The binder covers a patch of the target where a helix lies beside a strand, bordered by a loop and by a stretch near the C-terminus. Much of this surface consists of phenylalanines and small nonpolar residues, with a glutamate on the helix. The target is a bacterial protein of the nuclear transport factor 2 family, possibly a single domain of it, and the binder is a nanobody.

Target sequence: MNRDTWVRDLFRCVDAKDSDGWLEFLAPDACFRFGNGAVFEGKSAIREAVTGFFASISSLRHELAETWNHPGSVICRGEVTYTRLDGSTLTIPFVNVLKLDGSLIGDYLIYADTSELYSPSTG

Starting nanobody: QVQLQESGGGLVQAGGSLRLSCAVSGIIFSPYFAYWYRQAPGKQRELVAIIYPSGTTTYADSAKGRFTISRDNTKNTVYLQMDNLKPEDTAVYYCNAATLLGQYWGQGTQVTVSS

This is the structural model for those sequences.
Amino acid sequence: MNRDTWVRDLFRCVDAKDSDGWLEFLAPDACFRFGNGAVFEGKSAIREAVTGFFASISSLRHELAETWNHPGSVICRGEVTYTRLDGSTLTIPFVNVLKLDGSLIGDYLIYADTSELYSPSTG
Amino acid sequence: QVQLQESGGGLVQAGGSLRLSCAVSGIIFSPYFAYWYRQAPGKQRELVAIIYPSGTTTYADSAKGRFTISRDNTKNTVYLQMDNLKPEDTAVYYCNAATLLGQYWGQGTQVTVSS
Repeated sequence: MNRDTWVRDLFRCVDAKDSDGWLEFLAPDACFRFGNGAVFEGKSAIREAVTGFFASISSLRHELAETWNHPGSVICRGEVTYTRLDGSTLTIPFVNVLKLDGSLIGDYLIYADTSELYSPSTG
Repeated sequence: QVQLQESGGGLVQAGGSLRLSCAVSGIIFSPYFAYWYRQAPGKQRELVAIIYPSGTTTYADSAKGRFTISRDNTKNTVYLQMDNLKPEDTAVYYCNAATLLGQYWGQGTQVTVSS
């Protein structure tokens, strides 16, 4: 499988807020964790957590800078821009570590400092 | 400031019941998952029950049939009803509230079940 196309398709689903399409990349028993957040296990919990997050923002867009491919994992980094419900934006760097279980994602780990996302807007 | 405050713990005889509460302040609670964990002396913290934002519940095997998690979003509170308590349920019980991006923990409440 072409990993550049695969990663691009993954983020296309995320940036479209396409939870159903995005979940097809995940194993049935996948674990998901965003930074210091809780671990969500299984597609049902992950769907509710992600749907809640998508509802809390107007839009998001990822710009991929680098991707590292290994037999059991994909690591990618870049910047993500969130548009808050009030129209203001926040652009921050991110890293995803995607640990594979066969062809599907078994561990979905996101590292980004979102401490300013829900704070009073600074611009 | 976000706070999770557990209450309802204490000493109870085996076979008895307790109802734990976790009051959440400083945030709107309704979009959060809520969890009860417990930790006995010398043991790892273990999951007891989960309640989803939708109200869906899951339980650890040790809790099934005896414990009931519930939430009242108008009061920003999550509950754990514990029935038919056993000495092995003795632990500090913690509530945890989580969304995708973050989580908050309570300080814990002691439950002691005497034989």

All structures and binding effects here are computed rather than measured, and they may be mistaken. Residues are numbered sequentially along each chain, not by an antibody scheme. Each design makes one edit to the parent, meaning the best nanobody so far, and is compared with it.

The first design changes Leu100 to Phe in CDR3. The leucine sits in a hydrophobic hollow formed by target Phe32, Phe34, Ala49, Val50 and Phe53. The edit likely disfavors complex formation. The variant cannot be placed reliably on the target, so its contacts are unknown. Phenylalanine suits the hollow chemically, but a rigid ring may not fit where a branched chain does.

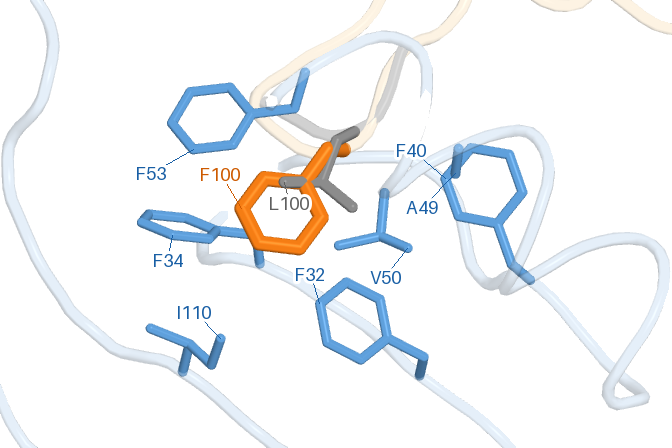
Leu100 to Phe, with the old side chain in gray, the new one in orange and target residues, including Phe32, Phe34 and Phe53, in blue. The close-ups each come from a single predicted structure, whose polar contacts are dashed; some don't hold up in repeat predictions, and the text doesn't count them.

In CDR1, the next edit is Phe33 to Ile. The ring rests against target Phe40 and the helix residues Ala45, Glu48 and Ala49. The variant's predicted grip on the target is looser than before. No dependable binding arrangement emerges. Isoleucine is hydrophobic too, but it probably lacks the broad face needed to span Phe40 and the helix.

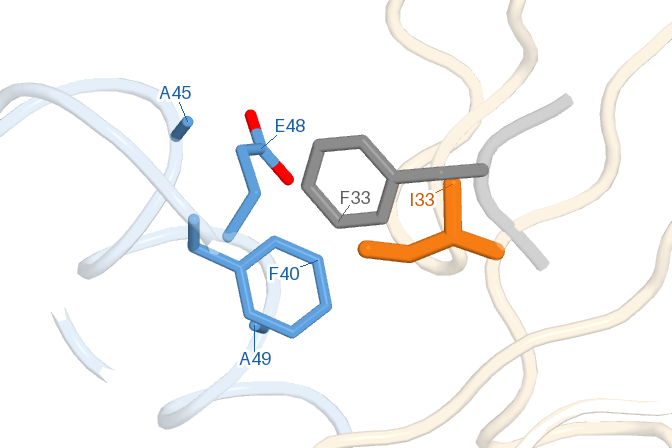
Phe33 to Ile beside target Phe40, Ala45, Glu48 and Ala49.

Ser54 to Tyr alters CDR2, where the serine hydrogen-bonds to target Glu48 through both its backbone and its side chain. Carrying this edit, the binder is predicted to be impaired in binding relative to the parent. Its position on the target is uncertain. Tyrosine keeps a hydroxyl, but holds it much farther from the backbone, probably too far to meet the glutamate in the same way.

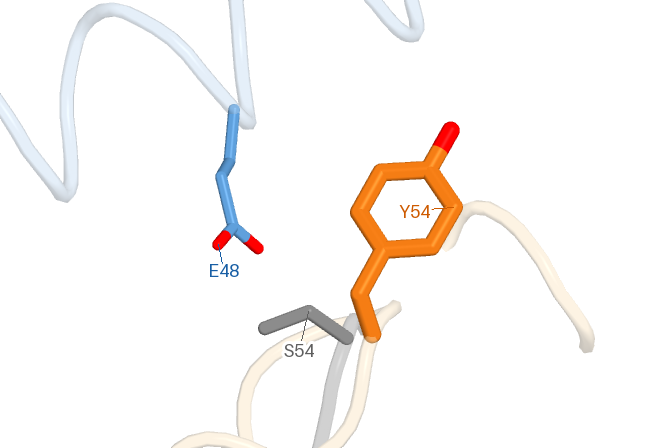
Ser54 to Tyr with target Glu48.

Phe33 to Pro replaces the ring that lies on target Phe40 and the helix. This likely works against complex formation. The modelled complex is too uncertain to read contacts from. Proline offers far less surface and restricts the backbone, and either could matter.

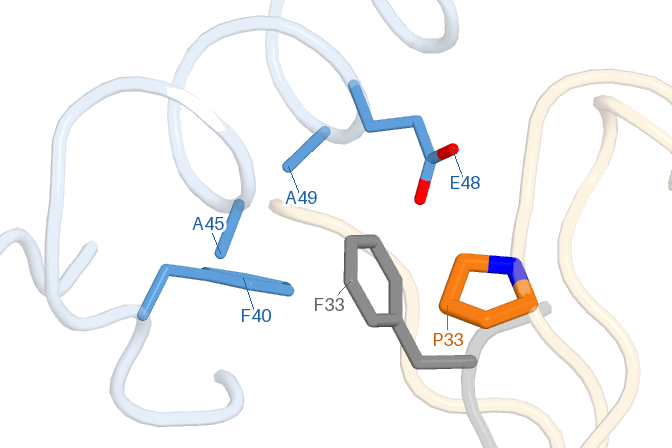
Phe33 to Pro near target Phe40, Ala45, Glu48 and Ala49.

Another design takes Ser54, the hydrogen-bonding partner of target Glu48, to His. The variant's grip is expected to be looser than the parent's. It settles into no clear position. Histidine can donate a hydrogen bond, so polarity alone seems insufficient, and the serine's short reach may be what counts.

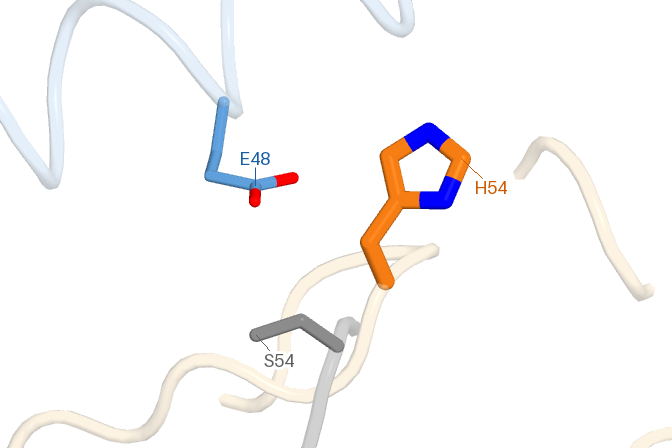
Ser54 to His next to target Glu48.

Ser54 to Leu puts a nonpolar side chain at the same contact with target Glu48. With leucine, the binder is impaired in predicted binding. Again there is no trustworthy placement. Leucine cannot make the side-chain hydrogen bond and, like tyrosine and histidine, may crowd the backbone one.

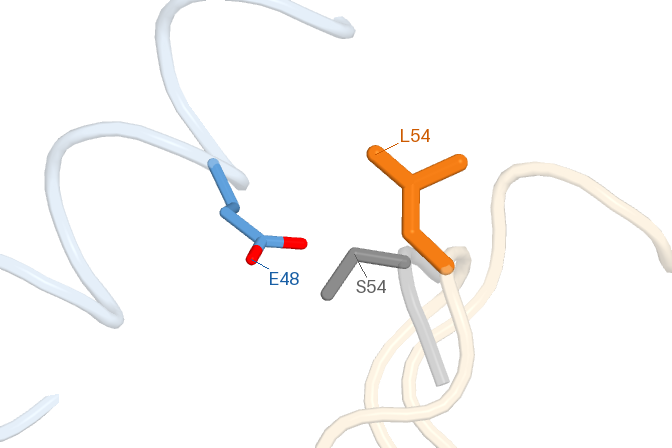
Ser54 to Leu near target Glu48, with the variant laid onto the parent's pose.

In CDR3, Gly102 to Arg adds a long, charged side chain where the glycine only grazes target Gly37. The edit likely favors complex formation by a large margin, and this design becomes the parent. The arginine lies against target Tyr118, near the C-terminus. Its aliphatic stem and flat guanidinium group both suit an aromatic neighbor, so the gain plausibly comes from using surface that glycine cannot reach. Replacing glycine may also steady the loop.

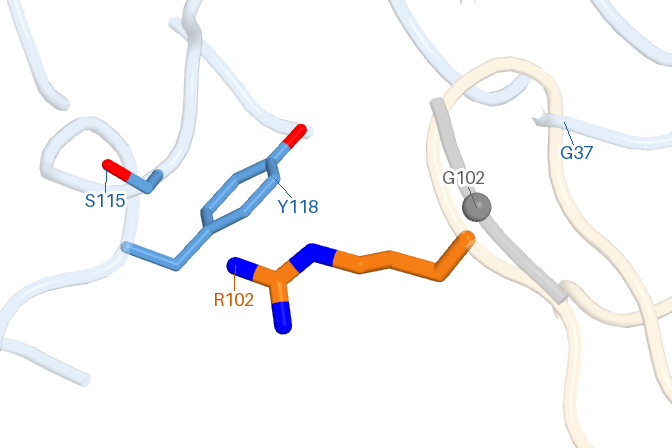
Gly102 to Arg with target Gly37, Ser115 and Tyr118.

With Arg102 in place, Tyr52 to Trp enlarges a CDR2 ring that leans on target Ser44, Ala45 and Glu48. The variant's predicted hold is looser than before. Tryptophan touches the same helix residues, while binder Leu100 loses contact with target Phe34. The larger ring finds no new partner and may shift the binder's seating, though the contacts do not establish a cause.

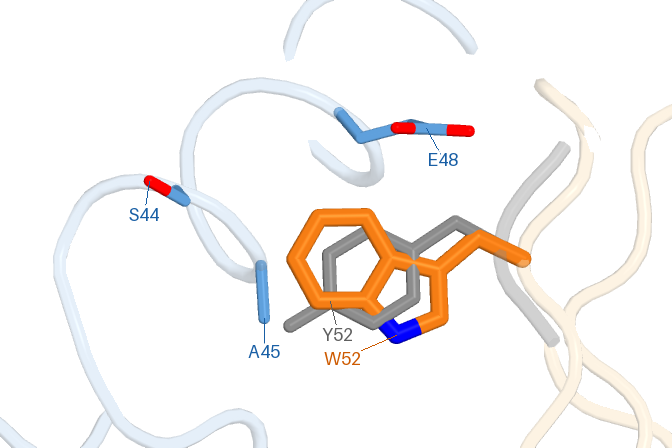
Tyr52 to Trp against target Ser44, Ala45 and Glu48.

Phe33 to Ala trims the ring covering target Phe40, Ala45, Glu48 and Ala49 to a methyl group. Carrying alanine, the binder is predicted to be severely impaired relative to the parent. No credible docked arrangement remains. The likely cost is the loss of most of the nonpolar surface that this position buries.

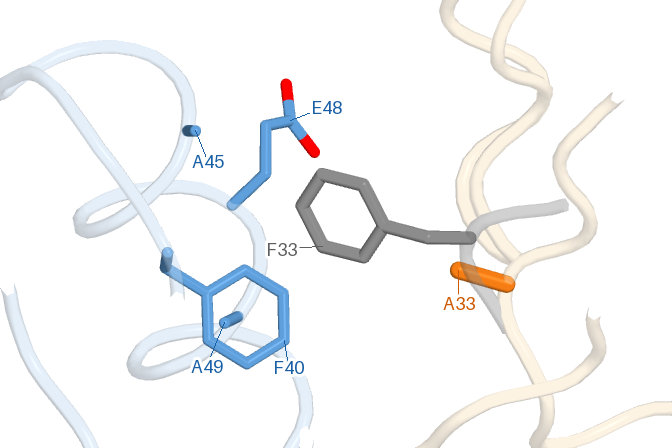
Phe33 to Ala facing target Phe40, Ala45, Glu48 and Ala49.

Leu100 to Tyr returns to the hollow lined by target Phe32, Phe34, Ala49, Val50 and Phe53. The edit likely disfavors complex formation strongly. The variant's placement is unresolved. Together with the phenylalanine result, this suggests that the hollow accommodates rings poorly, and tyrosine would also bring a hydroxyl into nonpolar surroundings.

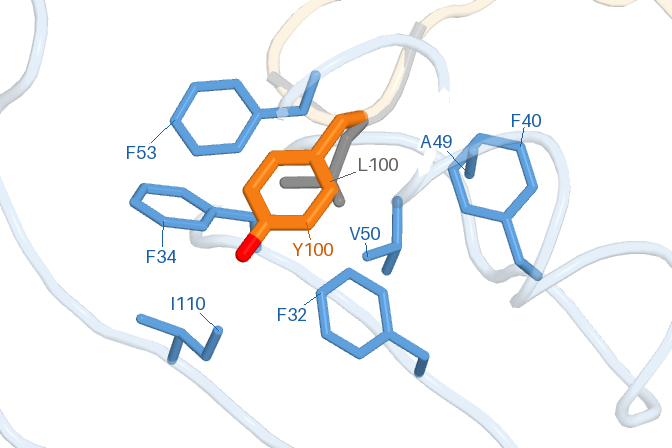
Leu100 to Tyr among target Phe32, Phe34, Ala49, Val50 and Phe53.

Tyr52 to Lys exchanges the ring on target Ser44, Ala45 and Glu48 for a flexible, positively charged chain. The variant's grip is predicted to be much looser than before. There is no reliable structure in which to look for a salt bridge with Glu48. A nearby opposite charge apparently does not make up for a ring lying along the helix.

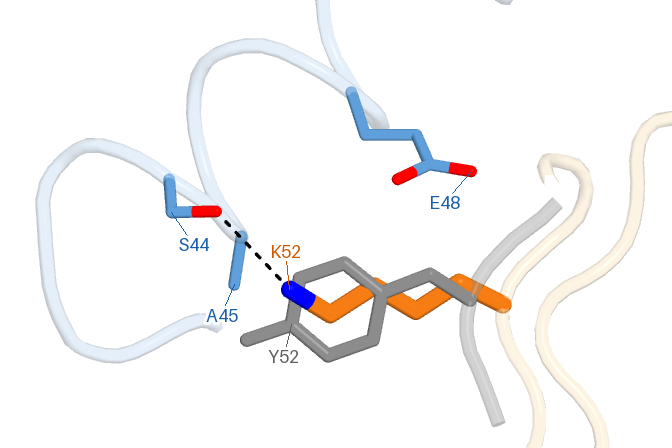
Tyr52 to Lys beside target Ser44, Ala45 and Glu48.

Thr99 to Gly removes a CDR3 side chain that only brushes target Phe40. Carrying glycine, the binder is improved in predicted binding, and this design is the new parent, with both Gly99 and Arg102. The glycine is just as marginal a contact, but binder Arg102 gains a hydrogen bond to the backbone of target Thr114, and binder Leu100 loses its contact with target Phe34. The benefit therefore seems indirect: glycine allows backbone angles that threonine resists, which may let the loop settle more favorably.

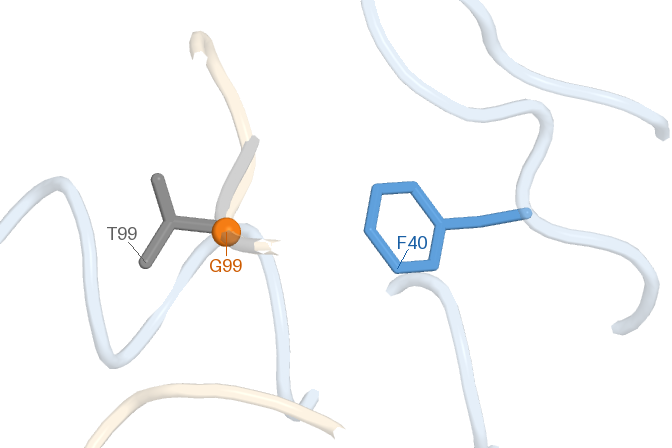
Thr99 to Gly near target Phe40.

Phe33 to Ile is now tried in this parent, where the ring still meets target Phe40, Ala45, Glu48 and Ala49. It likely disfavors complex formation to a large degree. This time the contacts can be read: isoleucine keeps Phe40 and Glu48 but misses both alanines. That fits the idea that the ring covers a stretch of helix which a compact side chain leaves bare.

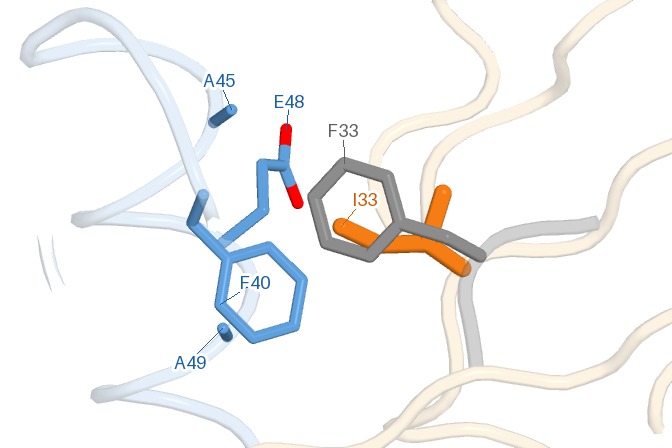
Phe33 to Ile in the Gly99 and Arg102 parent, with target Phe40, Ala45, Glu48 and Ala49.

The next edit is Tyr52 to Pro, at a ring that in this parent touches target Ala45 and Glu48. The variant's computed grip is looser than before. Proline leaves Ala45 and makes only glancing contact with Glu48, so lost coverage of the helix is a likely cause. Since the larger tryptophan also falls short, the shape of tyrosine, or its hydroxyl, seems to matter beyond bulk.

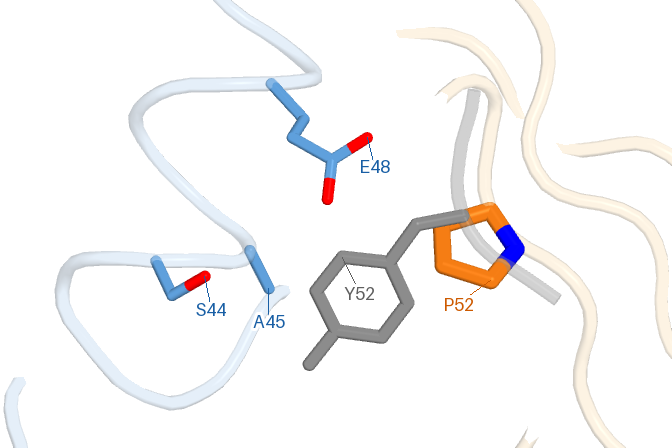
Tyr52 to Pro by target Ser44, Ala45 and Glu48.

Leu101 to Val shortens a CDR3 side chain nestled among target Phe34, Phe53, Thr114 and Tyr118. With valine, the binder is about unchanged in predicted binding, and the parent is kept. Valine retains the aromatic neighbors but loses Thr114. Binder Arg102 gives up its hydrogen bond to Thr114 and rests on target Tyr118 instead. A smaller aliphatic residue seems adequate here, and the arginine's two arrangements may be of similar value.

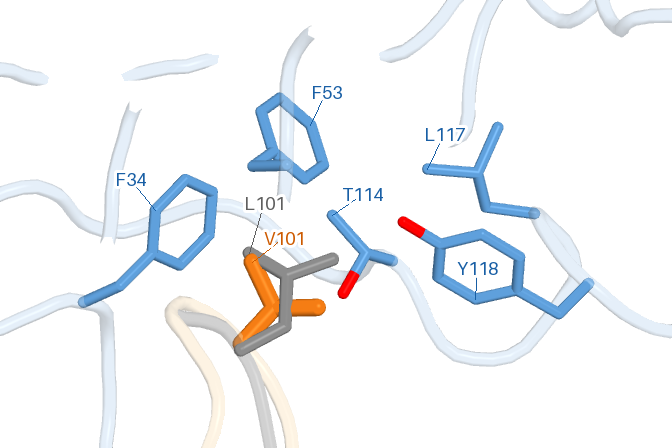
Leu101 to Val with target Phe34, Phe53, Thr114 and Tyr118.

Gln103 to Ser edits a CDR3 residue that lies against target Ala38. In the starting nanobody it also touches target Gly37 and hydrogen-bonds to the backbone of target Asn36. The edit likely leaves complex formation essentially unaffected, so it is not carried forward. Serine makes no persistent contact with the target, which suggests that the glutamine contributes little in this parent.

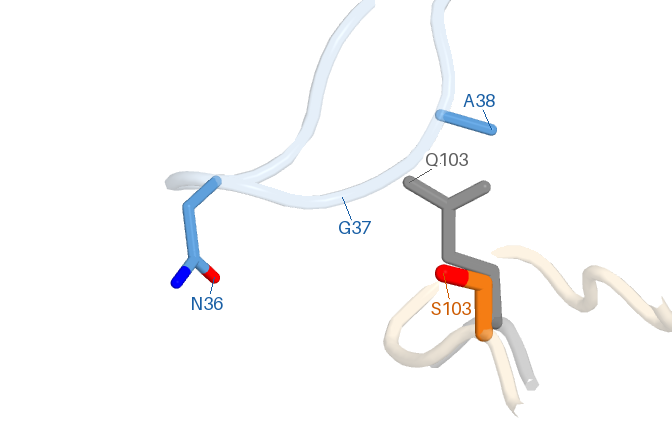
Gln103 to Ser beside target Asn36, Gly37 and Ala38.

Phe33 to Leu offers a different hydrophobic shape to target Phe40, Ala45, Glu48 and Ala49, the ring's partners. The variant's predicted grip is far looser than before. Yet leucine touches all the same residues. Binder Ala98 also gains contact with target Phe40, and binder Gly99 forms a backbone hydrogen bond with target Ala38, while binder Arg102 loses its bond to target Thr114. These changes do not explain so large a drop. Leucine may reach the same neighbors without fitting them as closely as a flat ring does.

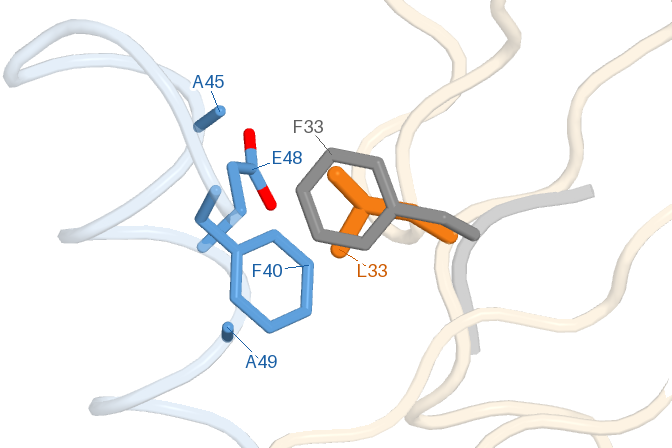
Phe33 to Leu against target Phe40, Ala45, Glu48 and Ala49.

Phe33 to Met puts a long, flexible chain in place of the ring on target Phe40 and the helix. Carrying methionine, the binder is expected to be greatly impaired relative to the parent. Methionine reaches target Phe40 and Ala45 but not Glu48 or Ala49, while binder Leu100 regains target Phe34. Every non-aromatic replacement tried here does worse, which points to a need for the ring itself.

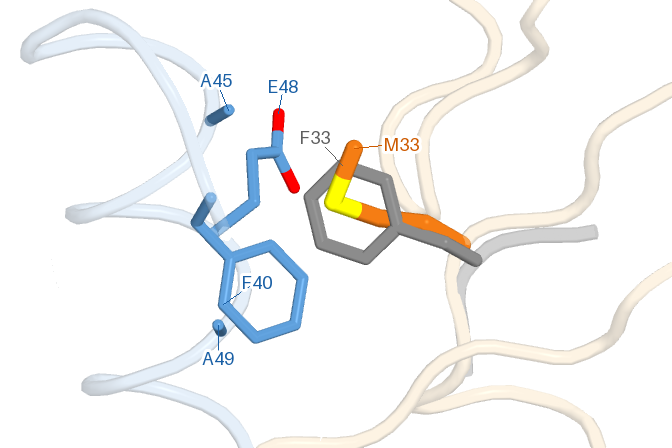
Phe33 to Met with target Phe40, Ala45, Glu48 and Ala49.

Leu101 to Phe brings a ring into the leucine's site among target Phe34, Phe53, Thr114 and Tyr118. The edit likely disfavors complex formation. Phenylalanine keeps those neighbors, and new backbone hydrogen bonds join it to target Gly37 and binder Gly99 to target Ala38. However, binder Leu100 loses target Val50, and binder Arg102 loses its bond to target Thr114. Since valine is tolerated even without that bond, the likelier problem is that extra bulk nudges CDR3 out of its best fit.

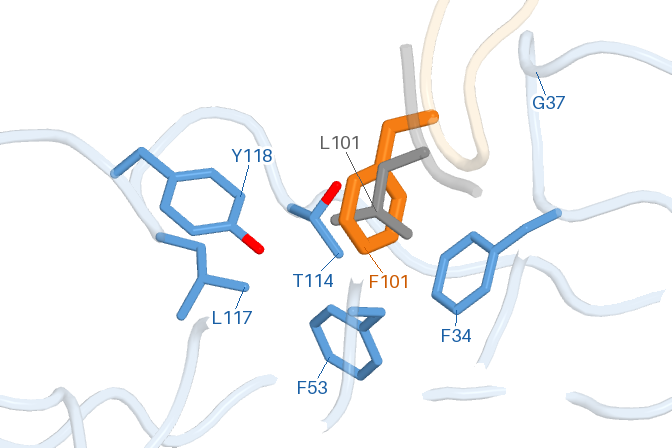
Leu101 to Phe among target Phe34, Gly37, Phe53, Thr114 and Tyr118.

The best design overall carries Gly102 to Arg and Thr99 to Gly. Its predicted binding is far better than that of the starting nanobody, and its interface is modelled with confidence.

Final nanobody: QVQLQESGGGLVQAGGSLRLSCAVSGIIFSPYFAYWYRQAPGKQRELVAIIYPSGTTTYADSAKGRFTISRDNTKNTVYLQMDNLKPEDTAVYYCNAAGLLRQYWGQGTQVTVSS

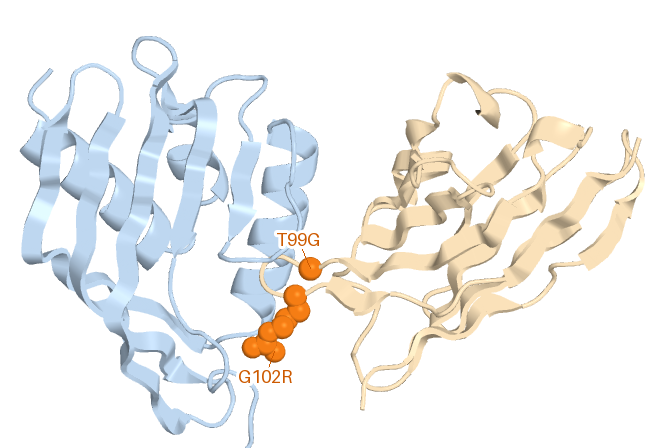
The whole final complex, with the target in pale blue, the binder in pale orange and the positions that differ from the start as orange spheres.

Along the target's helix, the predictions favor a flat aromatic ring at binder position 33, spanning to target Phe40, and a tyrosine at position 52 lying on target Ala45 and Glu48. They favor serine at position 54, where backbone and side chain both hydrogen-bond to target Glu48. Binder Pro31 and Pro53 also touch the helix, at target Gly52 and Glu48 respectively, but are untested.

In CDR3, the predictions favor aliphatic side chains against the target's aromatic patch: leucine at position 100, and leucine or valine at 101. They also favor arginine at 102, reaching toward target Thr114 and Tyr118, and glycine at 99, probably for the freedom it gives the loop. Position 103 tolerates a smaller residue. The edits to avoid, by these predictions, are rings at 100 or 101, non-aromatic residues at 33, bulky ones at 54, and tryptophan, lysine or proline at 52. On this surface, predicted binding seems to depend more on how well a side chain's shape fits than on how many neighbors it touches.